Designing a minibinder against YmcA

The target is the cell fate regulator YmcA from Bacillales.

Target sequence: MEEKQERTFDYSSIIGQAKELATLIANSEEVERFKQAEKKISANARVQELIAKIKQKQKQIVKLEHSRRYEEVPVLEQEIDTLQDELDSIPIVLEFKQTQQDINELLQMVTSVIANKVSENIIVSTGGDPLYNETGYPKARPEGVSGCGSSGCGN

Starting binder sequence: SKERRRRRRRRLWNLFEQIKKAFENFVEENGIDDDDAVVLFFLFALLDFKVNGGGDEEDQELFFDVFRQFFID

Computed backbone of the complex, before any changes:
Amino acid sequence: MEEKQERTFDYSSIIGQAKELATLIANSEEVERFKQAEKKISANARVQELIAKIKQKQKQIVKLEHSRRYEEVPVLEQEIDTLQDELDSIPIVLEFKQTQQDINELLQMVTSVIANKVSENIIVSTGGDPLYNETGYPKARPEGVSGCGSSGCGN
Amino acid sequence: SKERRRRRRRRLWNLFEQIKKAFENFVEENGIDDDDAVVLFFLFALLDFKVNGGGDEEDQELFFDVFRQFFID
């Protein structure tokens, strides 16, 4: 009873395709590299020590802001920035940051391809035909329309 | 500015707390291992960040930094 999967008002087909795409992303090399880099970070005692210090200071900032004691917050933020700089000097942290960027770029690419293809389909569906509008004028930018008669544009 | 950066960091921290709470029972009930859970948190948080007007490169770098600070243990 799956005969209408590909119809426009059958959201189960759209969801099915989205699930297949999600599976491909989950099994991507980018996600695998992220998981491998995460394992290295989690096993590194210095990285874990730095992260624990940052977490402690971030919790202190939340408490201070809740108590409206804002004077101490900039000092704690400076200390966090220093700890973050130390983290960024560690090669496996830089490796993990690169995997975060790679996944972000994968998602941007997927999103861009979808948006471009949907836009193409809307343009074709709306016009259906070559470059005509309801008045008979070319609708898109046909070459030569900007020539308002070879001498008409101010000389 | 420092004040704008502080507000953004706090918003990210709160977002990550919400994501962790939202998925905590799901992760336990489905036996999802720690590595897969971190990927799940990152993907969900990143998609939520982008859908809600993700911002510029500085915001994205702050997002990556705060994610590491919050979820990596």

All structures and effects on binding described here are computed predictions, not measurements.

Step 1. Q: In the starting binder, our first parent, Arg9 grazes target Gln58, Ile80 and Asp81, Phe67 rests on target Phe34, and the Phe70 backbone hydrogen-bonds to target Lys55. What do Arg9Asn, Phe67Ala and Phe70Trp do together? A: The variant underperforms badly in silico. No reliable binding pose emerges, and no single replacement can be blamed.

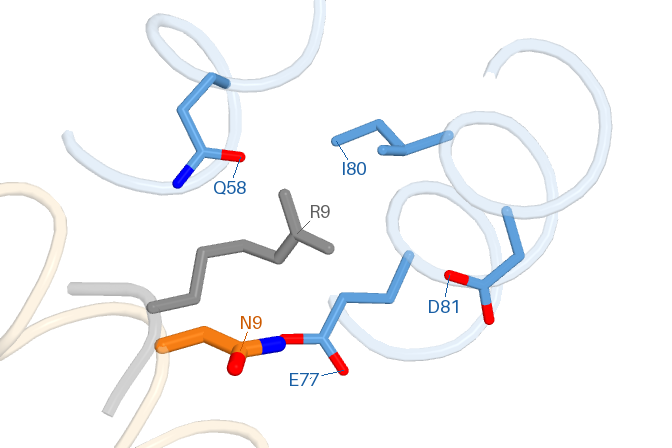
Arg9Asn, overlaid on the parent's pose, with the old side chain gray, the new one orange, and target Gln58, Glu77, Ile80 and Asp81 blue. Dashes in these pictures mark polar contacts in a single prediction; the text follows the consensus of the predictions, so the two can differ.

Step 2. Q: Binder Glu61, on helix 3, forms a salt bridge with target Lys97. How does Glu61Ile fare? A: The calculation disfavors it. Isoleucine only brushes the lysine, and the lost charge pair probably outweighs a new bridge from binder Arg6 to target Glu77.

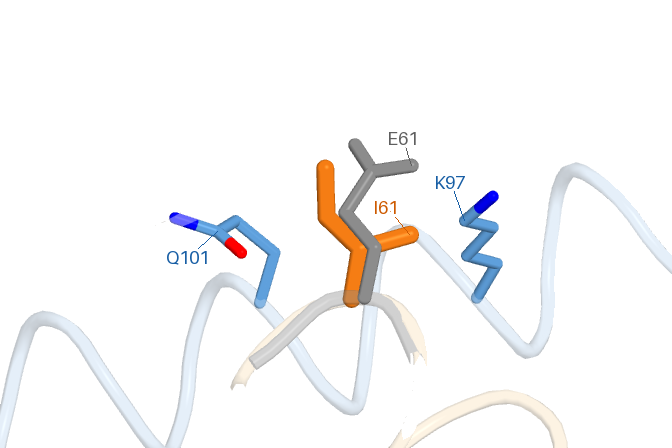
Glu61Ile beside target Lys97 and Gln101.

Step 3. Q: Binder Val38, on helix 2, lies against target Phe34 and Glu38. What does Val38Ile change? A: It roughly ties with the parent in silico and is not kept. Isoleucine meets the same residues, so its extra carbon seems to add little.

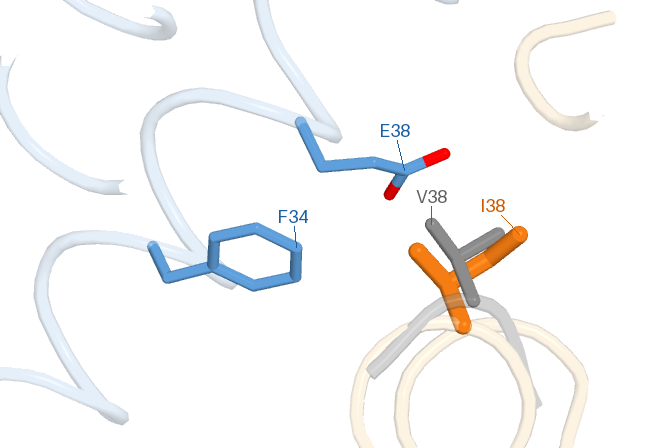
Val38Ile beside target Phe34 and Glu38.

Step 4. Q: Binder Arg9, on helix 1, skims target Gln58, Ile80 and Asp81. What if Arg9Glu reverses its charge? A: The replacement underperforms in silico. Glutamate grazes only target Gln58, and binder Asp65 loses its packing against target Gln84. An acid may be unwelcome near target Glu77 and Asp81.

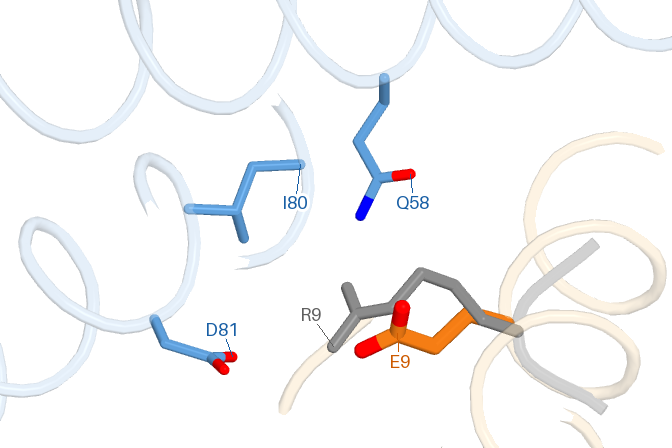
Arg9Glu near target Gln58, Ile80 and Asp81.

Step 5. Q: Binder Val38 touches target Phe34 and Glu38, while binder Gln60 and the Phe70 backbone hydrogen-bond to target Asn104 and Lys55, respectively. What follows from Val38Ile, Gln60Ile and Phe70Gly? A: The trio is strongly disfavored by the calculation, which finds no dependable pose. Val38Ile was neutral alone, so suspicion falls on removing a polar group at position 60 or putting flexible glycine in a helix.

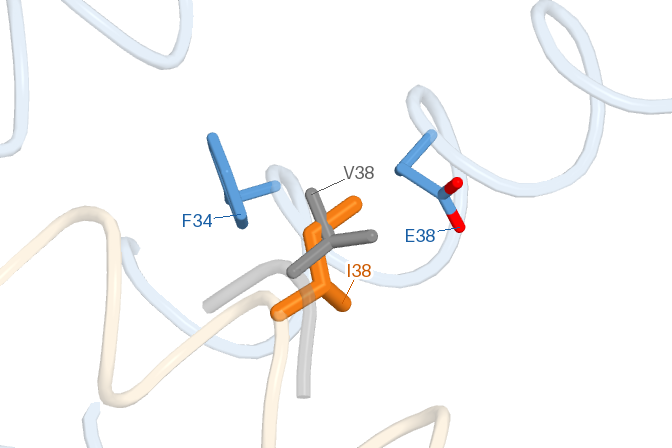
Val38Ile with target Phe34 and Glu38.

Step 6. Q: Binder Lys50 hydrogen-bonds to target Asn104, Glu61 pairs with target Lys97, and Phe64 covers target Gln100, Gln101 and Asn104. How do Lys50Arg, Glu61Met and Phe64His compare? A: They underperform by a wide margin in silico. Arginine keeps the hydrogen bond and reaches target Gln108, but methionine finds no lasting partner and histidine loses target Gln101. The missing salt bridge plausibly contributes, as in step 2.

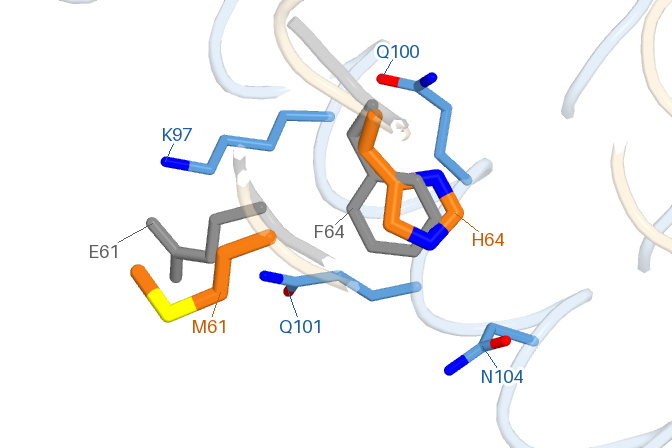
Phe64His and Glu61Met near target Lys97, Gln100, Gln101 and Asn104.

Step 7. Q: Binder Val39 touches target Val31, Phe34 and Lys35; binder Asp65 meets target Gln84 near Asp88; and binder Ile72 nestles against target Ile41, Ile51 and Phe96. What about Val39Phe, Asp65Leu and Ile72Tyr? A: The calculation disfavors the set. Phenylalanine adds target Ile103, leucine removes a like-charge pairing, and tyrosine trades target Phe96 for Gln48. Binder Leu46 and Leu47 both leave target Leu107, suggesting that the added bulk shifts helix 2.

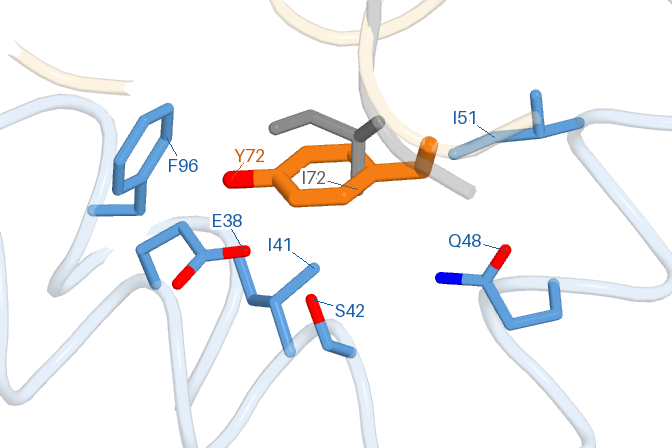
Ile72Tyr among target Ile41, Gln48, Ile51 and Phe96.

Step 8. Q: Binder Lys50 and Gln60 both hydrogen-bond to target Asn104, and binder Asp65 lies against target Gln84. What comes of Lys50Leu, Gln60Ser and Asp65Gln? A: This variant greatly underperforms in silico and cannot be placed reliably. Changing both partners of the asparagine at once is a possible cause.

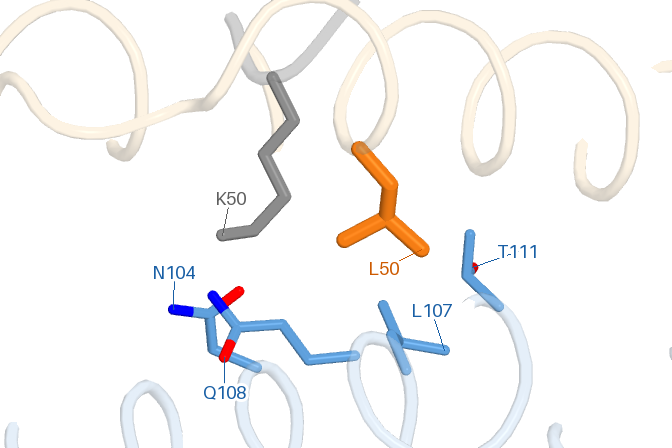
Lys50Leu near target Asn104, Leu107, Gln108 and Thr111.

Step 9. Q: Binder Arg6 touches target Glu77, Glu61 bridges to target Lys97, and Phe64 spans target Gln100, Gln101 and Asn104. How do Arg6Met, Glu61Asp and Phe64Met fare? A: They are heavily disfavored by the calculation. The pose is too uncertain for contacts to explain why, though keeping a negative charge at position 61 is evidently not enough here.

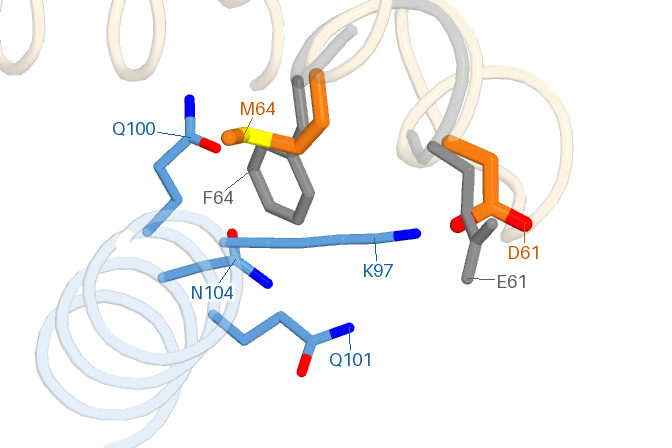
Phe64Met and Glu61Asp, overlaid on the parent's pose, near target Lys97, Gln100, Gln101 and Asn104.

Step 10. Q: Binder Asp36, on helix 2, makes a salt bridge with target Lys35. What does Asp36Leu do? A: On its own, it underperforms severely in silico. Leucine hardly reaches the lysine, and neighboring binder Asp35 loses its bridge to target Lys39. The acid at position 36 appears to anchor this end of the helix.

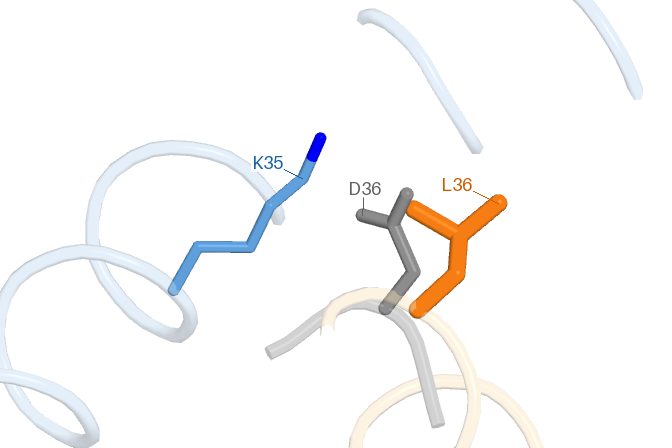
Asp36Leu beside target Lys35.

Step 11. Q: Binder Arg68, on helix 3, bridges to target Asp88, hydrogen-bonds to target Gln100, and lies along target Phe96 and the like-charged Lys97. What happens with Arg68Trp? A: The calculation favors the parent. Tryptophan reaches a hydrophobic patch of target Ile41, Val47, Ile51, Leu87, Val93 and Phe96, while target Lys97 switches from binder Glu61 to Asp65. The large, rigid ring may fit too awkwardly to repay the lost polar contacts.

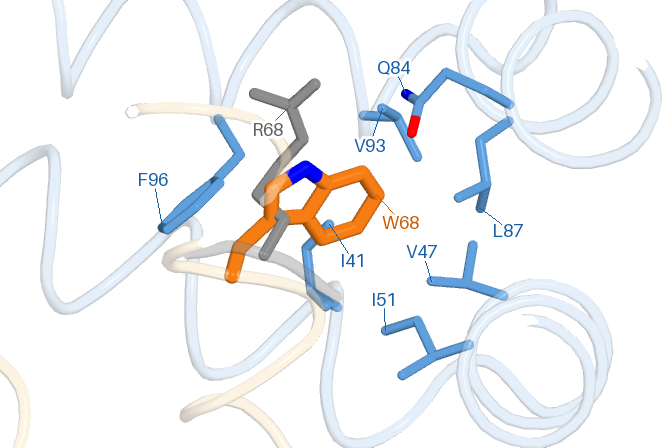
Arg68Trp among target Ile41, Val47, Ile51, Leu87, Val93 and Phe96.

Step 12. Q: Binder Arg6 touches target Glu77, Asp35 pairs with target Lys39 but sits near target Glu38, and the terminal Asp73 grazes target Ser42, Gln48 and Lys55. What about Arg6Asn, Asp35Ser and Asp73Asn? A: The variant outperforms in silico and becomes the parent. Binder Asn6 still touches target Glu77, Ser35 makes only glancing contacts, and Asn73 hydrogen-bonds to target Lys55. That bond or relief of repulsion at position 35 may help, but their effects cannot be separated.

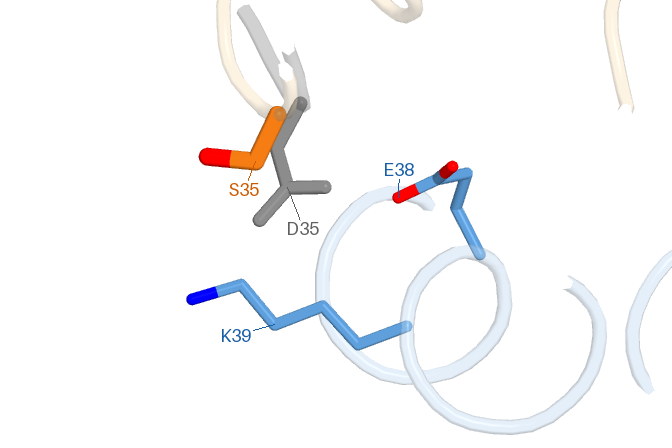
Asp35Ser beside target Glu38 and Lys39.

Step 13. Q: Binder Gly55 sits in a loop with no lasting target contact. How does Gly55Ser fare? A: It is disfavored by the calculation. Serine has no stable partner either, so contacts offer no explanation; perhaps the loop needs glycine's backbone freedom.

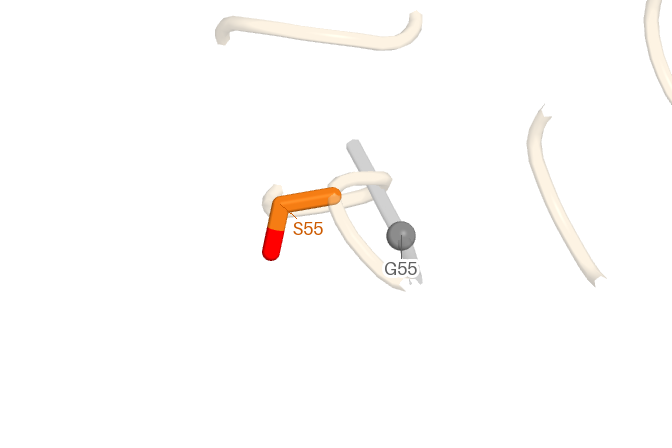
Gly55Ser, with no target residue near enough to draw.

Step 14. Q: Binder Arg68 still engages target Asp88, Phe96 and Gln100. What does Arg68Met do? A: The calculation favors it, and it is carried into the new parent. Methionine settles against target Ile41, Val93 and Phe96. Binder Asp65 gains a bridge to target Lys97 without displacing binder Glu61, although binder Asn73 loses its hydrogen bond. A slim, flexible side chain probably suits this hydrophobic patch better than either arginine or tryptophan.

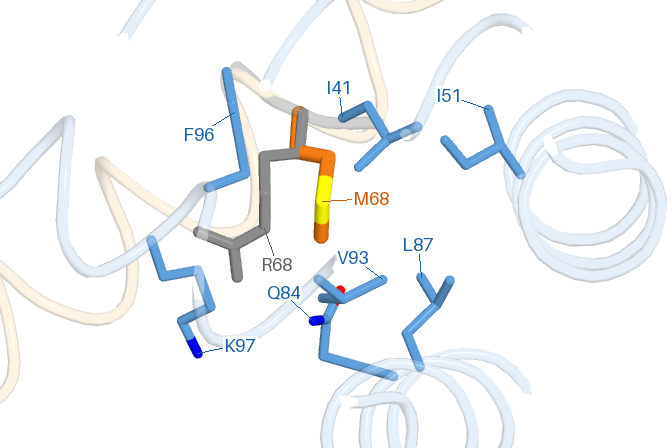
Arg68Met among target Ile41, Val93, Phe96 and Lys97.

Step 15. Q: Binder Trp13, on helix 1, leans on target Gln58. What follows from Trp13Phe? A: The smaller ring underperforms in silico. It keeps that contact and adds target Val62, but the backbone hydrogen bond from binder Ile72 to target Lys55 disappears. Tryptophan may help hold this region in place.

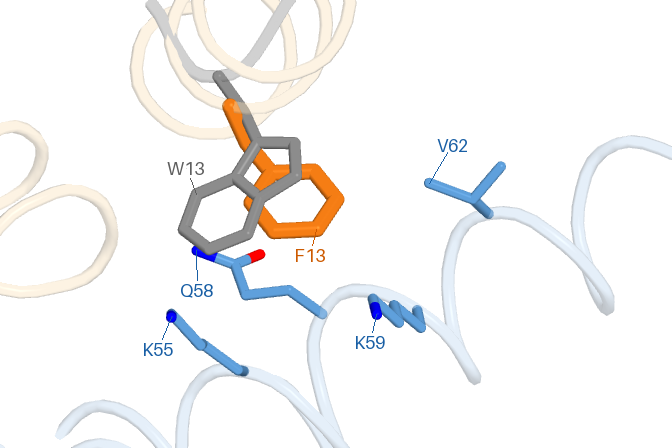
Trp13Phe near target Lys55, Gln58, Lys59 and Val62.

Step 16. Q: Binder Trp13 meets target Gln58, Phe67 now touches target Phe34 and Phe96, and binder Phe71 has no regular partner. How do Trp13Phe, Phe67Gln and Phe71Tyr compare? A: The calculation strongly disfavors them. Binder Phe13 adds target Lys55 and Lys59, and binder Tyr71 reaches target Phe34, Glu38, Ser42 and Phe96, but the new glutamine merely brushes target Gln100. Binder Leu47, Gln69 and Ile72 each lose an interaction. Losing aromatic packing at position 67 may compound the cost of Trp13Phe.

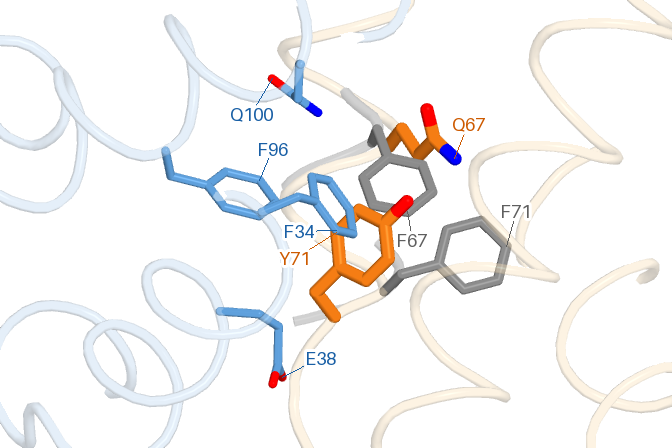
Phe71Tyr and Phe67Gln near target Phe34, Glu38, Phe96 and Gln100.

Step 17. Q: Binder Ser35 skims target Lys35, Glu38 and Lys39; binder Phe64 covers target Gln100 and Gln101; and binder Phe67 meets target Phe34 and Phe96. What comes of Ser35Lys, Phe64Tyr and Phe67Thr? A: Together they underperform sharply in silico. Tyrosine hydrogen-bonds to target Gln101 and Asn104, and threonine to target Gln100. These bonds probably cannot offset the lost aromatic packing at position 67 and a new lysine lying against target Lys39.

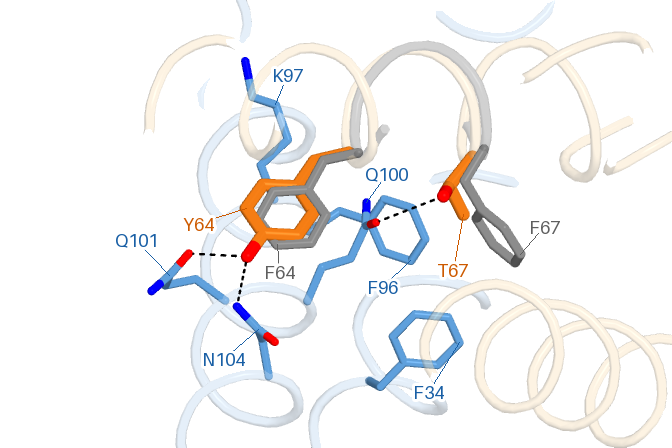
Phe64Tyr and Phe67Thr near target Phe34, Phe96, Gln100, Gln101 and Asn104.

Step 18. Q: Binder Asp65 hydrogen-bonds to target Gln84 and bridges to target Lys97, while sitting near the like-charged target Asp88. What does Asp65Trp do? A: The calculation favors the parent by far. Tryptophan lies against target Gln84 and Asp88, but the acid's polar bonds vanish, as do hydrogen bonds from binder Gln69 and Ile72. That network seems worth more than removing the repulsion.

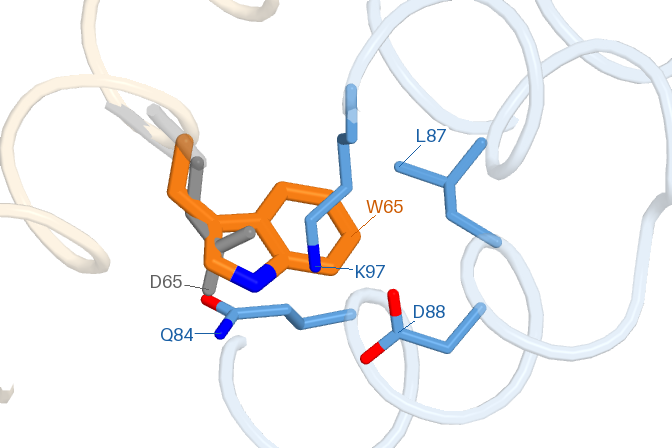
Asp65Trp near target Gln84, Leu87, Asp88 and Lys97.

The best design is the parent from step 14, which carries Arg6Asn, Asp35Ser, Arg68Met and Asp73Asn. It far outperforms the starting binder in silico, and its interface is predicted with confidence.

Final binder sequence: SKERRNRRRRRLWNLFEQIKKAFENFVEENGIDDSDAVVLFFLFALLDFKVNGGGDEEDQELFFDVFMQFFIN

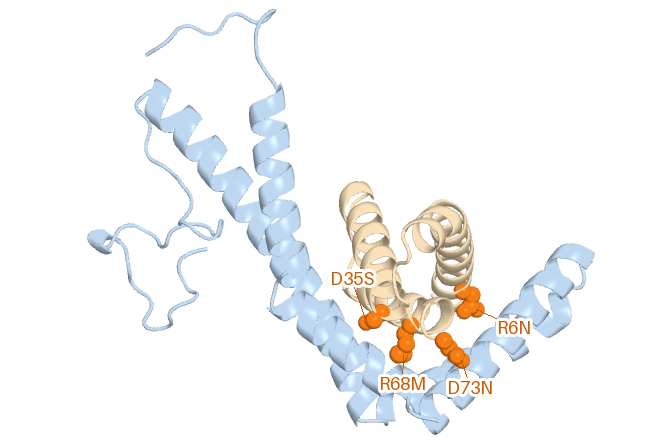
The final complex, with the target pale blue, the binder pale orange, and side chains that differ from the start as orange spheres.

The predictions favor a hydrophobic center that fits without crowding. Binder Val38, Val39, Phe42 and Phe67 surround target Phe34, binder Met68 and Ile72 cover target Ile41 and Phe96, and binder Leu46 and Leu47 meet target Leu107. Flexible methionine is preferred at position 68 and tryptophan at 13. Phenylalanines at 64 and 67 look worth keeping, although they were replaced only in combinations.

Around that center, the predictions favor matched polar partners: binder Asp36 for target Lys35, binder Glu61 and Asp65 for target Lys97, and binder Lys50 and Gln60 for target Asn104. Arginines on binder helix 1 complement target Glu65, Glu77 and Asp81. The calculations argue against swapping the acids at binder positions 36, 61 and 65 for hydrophobic residues, placing an acid at position 9, or adding bulky rings at 65 or 68, where new packing comes at the expense of existing bonds.